# Editing a nanobody against an Ogr/Delta-type zinc finger protein

The target is a zinc finger Ogr/Delta-type domain-containing protein from Enterobacteriaceae, and the sequence here may cover just one domain. The site lies mostly on beta strands, with a few loop residues alongside.

Target: MSRQIHIFCPECGERSTISKVTYSGVTGATLTCRCNNLDCGHIAVWECEFAHTVKSPMQIFDVTERQITPGRNKVSQFVLSCTNCGRRATITRTARVHDESYVLYVRCSHSDCQHRFVSRLNFKNAVVPGAGVSGRLIQDIIKYLPASERQNVIDALREAGR

Starting nanobody: QVQLQESGGGLVQAGGSLRLSCAASGRSLDDYDTGWFRQAPGKEREFVATVLWEIGEIVYADFVKGRFTLSRDNAKNMVYLQMNSLKPEDTAVYYCGAQSIRSPYVDLNDFSYWGQGTQVTVSS

The predicted pose of the binder on its target:
């Protein structure tokens, strides 16, 4: 049973590693992810939020937000809590919608619950821009660079590259 | 192994409508996420719309903007794409794609099984 989700860097496409998790309420979490490609160096913030129920639980539990917030001893370990019973739930499938958005299929395996639901993981912002951000910035510079300066930039790049 | 065959393409004027069909055989669509992709000349194949079958969710590409509707008839093993308000930039070969729901990971831009494609041409 895998507890790992595969989050890919939105800049370079390589795998990223969760370095920090901050929980908000029952179902919310903010994940800080570091790109495993050292040449990229991207550090991203992702938000994970409950979306909807797929299969209603076998039994409804009367819990509050405080009672079902998971206890975590490790900052970098991501644990999804079941919105019905508050116990640990398992990500059974991940669908990458695009570079900045995932749908997580989640299931509570507890026999008296069996809740199946969907959470969404969406990119929020970069803490440290990656090398791909530099490429995008270069394209923006080219787009907005006055024509009169373009040859100067070309000449400088040729001198630097030799 | 699932086999997919698209139909319903053709030539249509801008503002018109087409309904694409995808017939699946060999396997039941109950075990697959299915969707539509397109490839314009000189461009990469791009995601259009997918139904994530197990959770009953339909995801559309941003450029669809409510103009296309994906539907699925599992009894007939068919997937459909109703395309309305067509624009010249919608001109492409449209492909039906499928991905097993047993896979623990799916990228909506990269499915394992594809049909042969059907041409859609939108004249201005």

All structures and outcomes here are computed, and none is measured. Numbering runs sequentially along each chain, without an antibody scheme. The binder's CDR3 loop lies along the target strand from Arg93 to Val97, with CDR2 nearby. Each round edits the incumbent, the best design so far, and is compared with it.

## Round 1: I55F and P104Y

Problem: In the binder's CDR2, Ile55 packs against target Val54, Tyr105 and Val118. In CDR3, Pro104 makes a backbone hydrogen bond with target Thr94. What do two aromatic replacements do?

Solution: The pair is predicted to impair binding and is dropped. Phe55 reaches more of the target, including Ala95 and Val103, but leaves target Val54. Tyr104 keeps the backbone bond and adds target Arg3, Thr92 and Arg93, while binder Val106 loses its packing on Arg93. The broader contacts do not explain the decline.

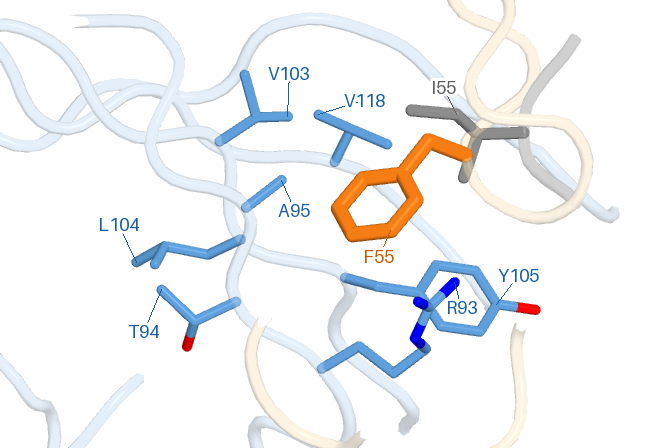
I55F near target Arg93, Val103, Tyr105 and Val118, with the old side chain gray, the new one orange and the target blue. Here and below, any dashes link polar atoms that lie close in one sampled model; some don't hold up in repeat predictions, and the text doesn't count them.

## Round 2: Y105F and N109W

Problem: The binder's Tyr105 rests on target Phe8, Thr94 and Arg96, and its Asn109 hydrogen-bonds to the backbone of target Val97. How do less polar side chains fare at these CDR3 positions?

Solution: Computed binding goes up, and both edits enter the incumbent. Phe105 keeps the old partners and adds target Tyr102. Trp109 trades the hydrogen bond for packing on target Arg96 and His98, and binder Leu52 now meets target Ala95. Flat rings suit arginine and aromatic neighbors, which may explain the gain, though neither edit can be credited alone.

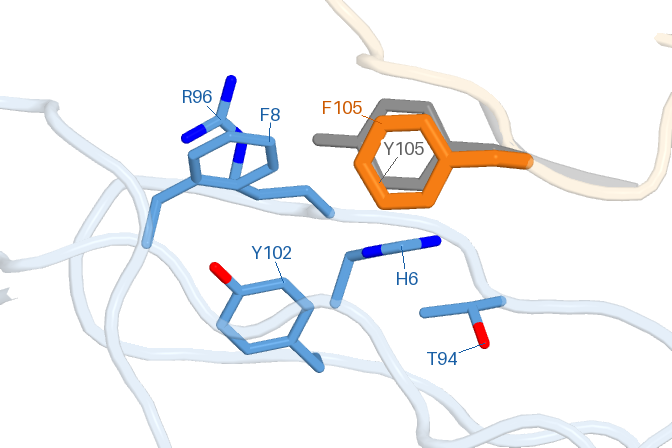
Y105F among target Phe8, Thr94, Arg96 and Tyr102.

## Round 3: V106T and W109L

Problem: Binder Val106 packs on target Ala95 and pairs its backbone with Thr94 and Arg96. Binder Trp109 lies against target Arg96 and His98. What happens with threonine and leucine?

Solution: This variant is expected to reduce affinity sharply, so the incumbent stays. No reliable bound arrangement emerges. Threonine puts a hydroxyl into a nonpolar contact and leucine lacks the broad ring, so either could be responsible.

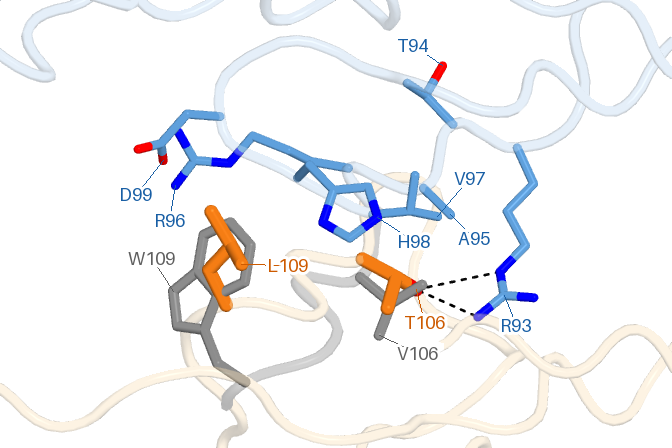
V106T and W109L along target Arg93 to Asp99.

## Round 4: V106I and L108E

Problem: Binder Val106 sits on target Ala95. Binder Leu108 covers target Val97 and bonds backbone to backbone with Arg96. What comes of enlarging the first and charging the second?

Solution: Computed binding falls steeply, the model cannot place the binder with confidence, and both edits are discarded. A carboxylate against the target's nonpolar Val97 is a plausible cost, though isoleucine's extra bulk may contribute.

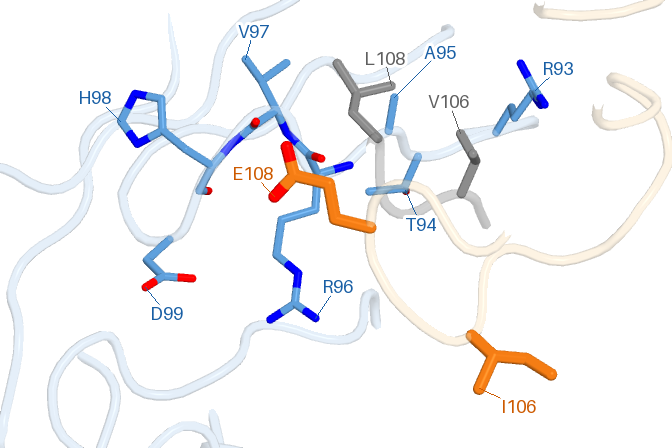
V106I and L108E laid onto the earlier design's pose, beside target Ala95, Arg96 and Val97.

## Round 5: S100A and W109Q

Problem: In CDR3, Ser100 hydrogen-bonds through its backbone to target Arg93, and Trp109 contacts target Arg96 and His98. What follows from alanine and glutamine here?

Solution: Binding is predicted to be much weaker, with no trustworthy pose, and the incumbent stands. Alanine could still make the backbone bond, so the lost ring is a natural suspect. Yet the starting design docks with polar Asn109, so the serine may matter too.

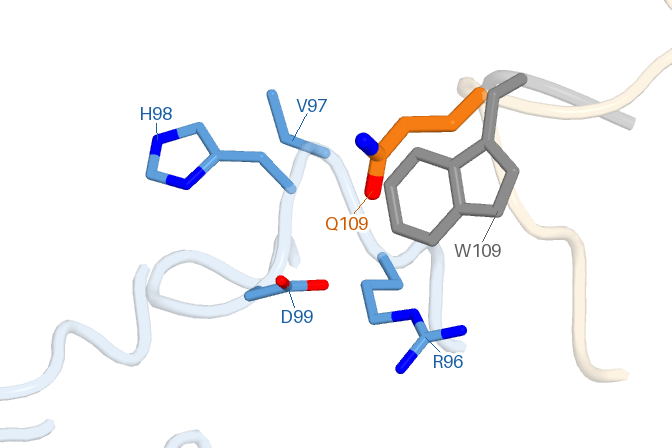
W109Q beside target Arg96, Val97 and His98.

## Round 6: L52I and S103A

Problem: Leu52 of CDR2 touches target Ala95, while the backbone of Ser103 in CDR3 bonds to target Arg93. How does the design respond to two conservative swaps?

Solution: They are expected to reduce affinity greatly and are not kept. The binder's position becomes uncertain. Isoleucine branches closer to the backbone than leucine and might disturb CDR2, but no contacts are available to show the cause.

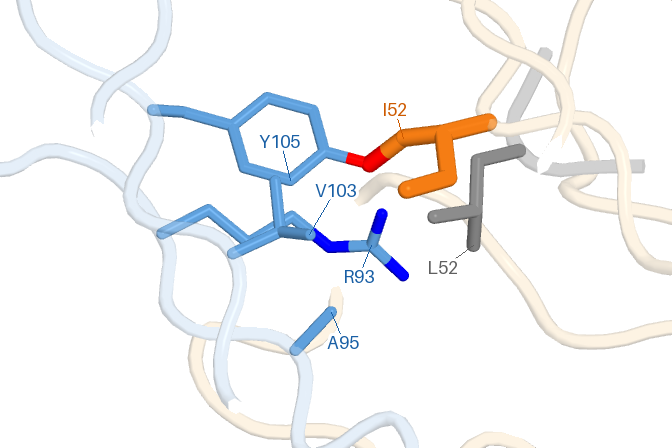
L52I near target Ala95, Val103 and Tyr105.

## Round 7: S103V and F105Y

Problem: Binder Ser103 offers its backbone to target Arg93, and binder Phe105 packs on target Phe8, Thr94, Arg96 and Tyr102. What if the hydroxyl leaves one position and returns to the other?

Solution: Computed binding is about the same, so the incumbent remains. Val103 keeps the backbone bond, which needs no serine side chain. The binder's Tyr105 loses target Phe8 and Tyr102 but touches His6 and hydrogen-bonds to Arg96. These exchanges, with small shifts elsewhere, may roughly cancel.

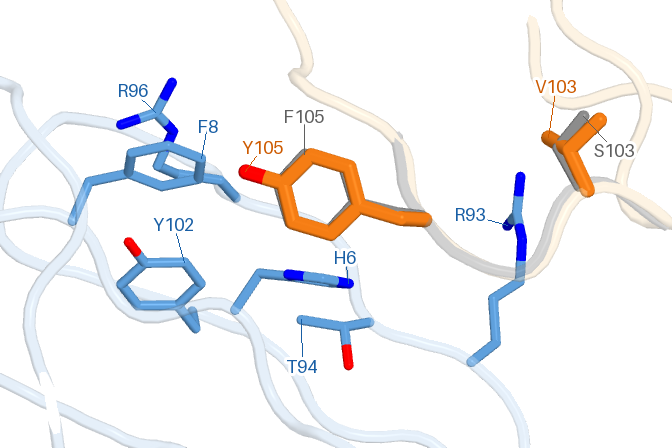
F105Y and S103V with target His6, Phe8, Arg93, Thr94 and Arg96.

## Round 8: E54D and F105Y

Problem: Glu54 in CDR2 packs on the target's Tyr105 and forms a salt bridge with its Arg116. Binder Phe105 lies by target Phe8 and Tyr102. How does a shorter acid combine with tyrosine?

Solution: The combination is predicted to impair binding severely, yields no dependable pose and is set aside. F105Y was tolerated in round 7, albeit with a different partner, so suspicion falls on E54D. Aspartate may be too short to keep glutamate's contacts.

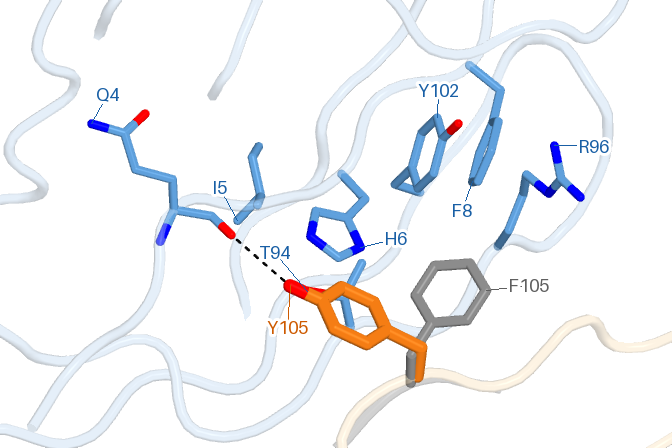
F105Y near target His6, Phe8, Arg96 and Tyr102.

## Round 9: P104E and F105W

Problem: Binder Pro104 meets the target only through a backbone bond with Thr94. Next door, Phe105 contacts target Phe8, Thr94, Arg96 and Tyr102. What do an acid and a larger ring bring?

Solution: Together they are expected to enhance affinity, and both carry forward. Glu104 keeps the backbone bond and forms a salt bridge with target Arg3. Trp105 retains all of phenylalanine's partners and adds target His6, while binder Trp109 gains target Val97. Charge pairing and wider ring coverage could each help.

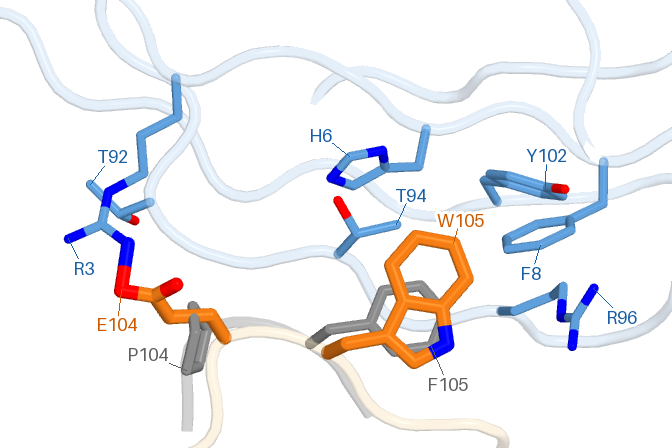
F105W and P104E with target Arg3, His6, Phe8, Arg96 and Tyr102.

## Round 10: L52F and D107N

Problem: Binder Leu52 rests on target Ala95. In CDR3, Asp107 packs on target Arg96 and forms a salt bridge with it. What is the effect of a ring at 52 and a neutral amide at 107?

Solution: Computed binding drops a long way, and the incumbent holds. Asn107 only grazes Arg96, so the lost charge pairing is a likely cause. Phe52 may share the blame, since it reaches target Val97 while binder Trp109 loses that contact.

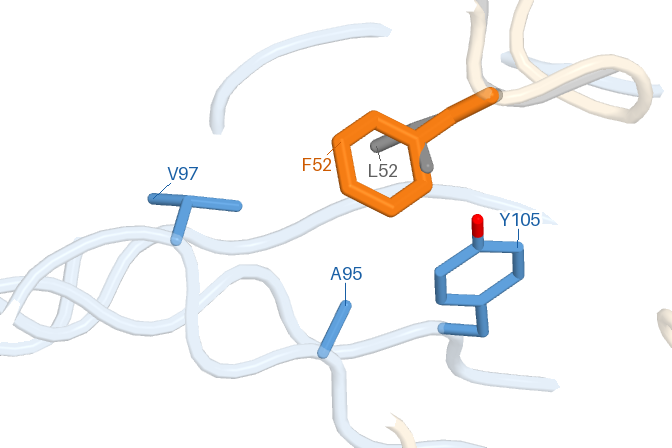
L52F beside target Ala95, Val97 and Tyr105.

## Round 11: V106W and W109Q

Problem: Binder Val106 lies against target Arg93 and Ala95, and binder Trp109 spans target Arg96, Val97 and His98. What happens when tryptophan appears at 106 and gives way to glutamine at 109?

Solution: A large loss of affinity is predicted, and the edits are rejected. The model finds no convincing complex. Tryptophan may crowd the paired backbones, but W109Q also appeared in round 5's steep decline and could contribute here.

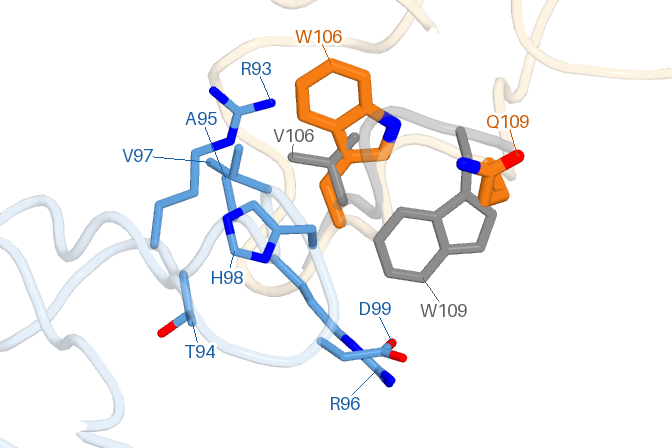
V106W and W109Q along target Arg93 to Asp99.

## Round 12: W105Y and V106L

Problem: Binder Trp105 covers target His6, Phe8, Thr94, Arg96 and Tyr102, while Val106 packs on target Arg93 and Ala95. How do a smaller ring and a longer aliphatic chain compare?

Solution: Computed binding goes down, leaving the incumbent in place. Leu106 preserves valine's contacts, but the binder's Tyr105 keeps only target His6 and Thr94. Binder Leu52 and Trp109 also lose some packing. Thinner coverage may explain the result, though the edits are not separated.

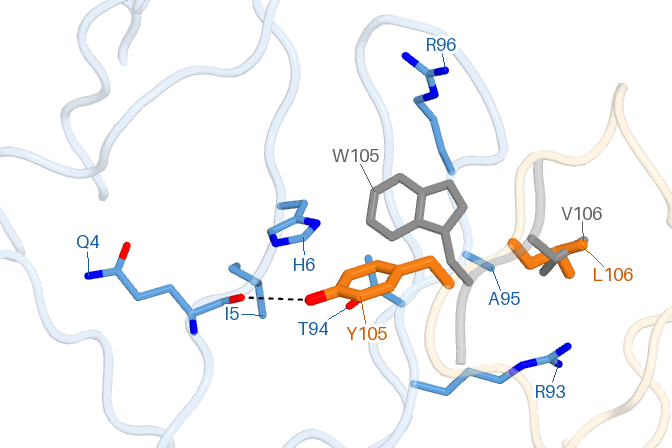
W105Y and V106L near target His6, Arg93, Thr94 and Ala95.

## Round 13: I55Y and V106E

Problem: Binder Ile55 sits among target Val54, Tyr105 and Val118, and binder Val106 touches target Arg93 and Ala95. What do tyrosine and glutamate do in their place?

Solution: The variant is predicted to impair binding heavily and is not retained. It has no well-defined pose. Glutamate might pair with Arg93, but it would also bring charge against Ala95, and tyrosine may be too bulky for isoleucine's spot.

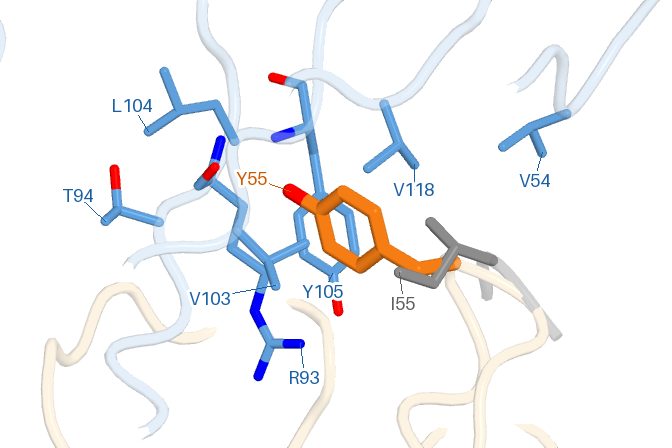
I55Y laid onto the earlier design's pose, near target Val54, Tyr105 and Val118.

## Round 14: S103G and E104G

Problem: Binder Ser103 and Glu104 bond through their backbones to target Arg93 and Thr94, respectively, and Glu104 also pairs with target Arg3. What if both side chains are removed?

Solution: Expected affinity is essentially unchanged, and the incumbent is kept. Both backbone bonds survive, while the Arg3 salt bridge disappears. This suggests the bridge is dispensable, and hints that Trp105 mattered more in round 9.

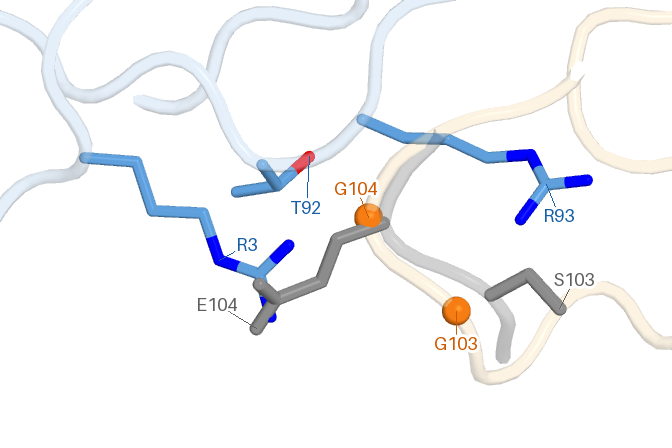
E104G and S103G beside target Arg3, Thr92 and Arg93.

## Round 15: E54Q and L108I

Problem: Binder Glu54 now packs on the target's Tyr105 without its earlier salt bridge. Binder Leu108 covers target Val97 and pairs its backbone with Arg96. How do an amide and a change of branching fare?

Solution: The pair is predicted to improve binding and becomes the incumbent. Both new residues keep their predecessors' contacts, and binder Glu57 loses a hydrogen bond to target His52, so contacts do not explain the gain. Removing an unpaired charge could help, as could isoleucine's preference for extended backbones.

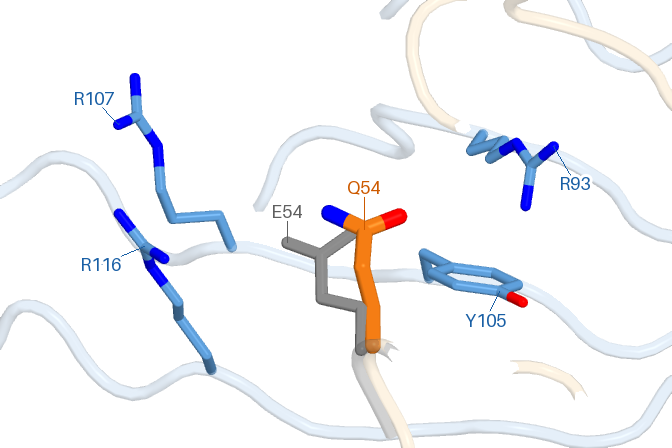
E54Q near target Arg93, Tyr105, Arg107 and Arg116.

## The best design

The round 15 design is the best overall, carrying E54Q, P104E, Y105W, L108I and N109W relative to the start. Its predicted binding is far better than the starting nanobody's, and its modelled interface is moderately confident.

Final nanobody: QVQLQESGGGLVQAGGSLRLSCAASGRSLDDYDTGWFRQAPGKEREFVATVLWQIGEIVYADFVKGRFTLSRDNAKNMVYLQMNSLKPEDTAVYYCGAQSIRSEWVDIWDFSYWGQGTQVTVSS

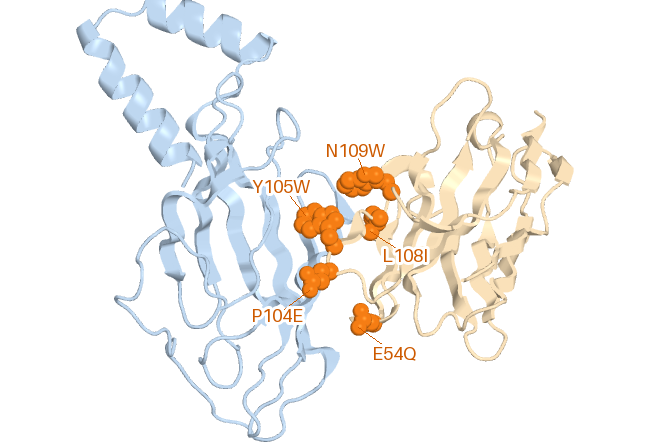
The final complex, with the target pale blue, the binder pale orange and side chains that differ from the start as orange spheres.

## What this target wants from a binder

The predictions favor a CDR3 that runs along the target strand, with binder positions 104, 106 and 108 bonding backbone to backbone with target Thr94 and Arg96. Target Arg93 is held by the backbones of binder residues 100, 101 and 103 and by a salt bridge from Asp33 in CDR1. Side chains at binder 103 and 104 appear more negotiable.

On CDR3, the favored pattern is tryptophan at 105 for the patch around target Phe8 and Tyr102, valine at 106 over Ala95, aspartate at 107 for Arg96, isoleucine at 108 over Val97, and tryptophan at 109 against Arg96 and His98. In CDR2, it is aliphatic Leu52 and Ile55, glutamine at 54 against the target's Tyr105, and Glu57 paired with target Arg120.

The predictions disfavor aromatics at binder 52 and 55, aspartate at 54, charge at 106 or 108, neutralizing 107, and replacing Val106 or Trp109. Every edit was made as part of a pair, so these preferences remain inferences.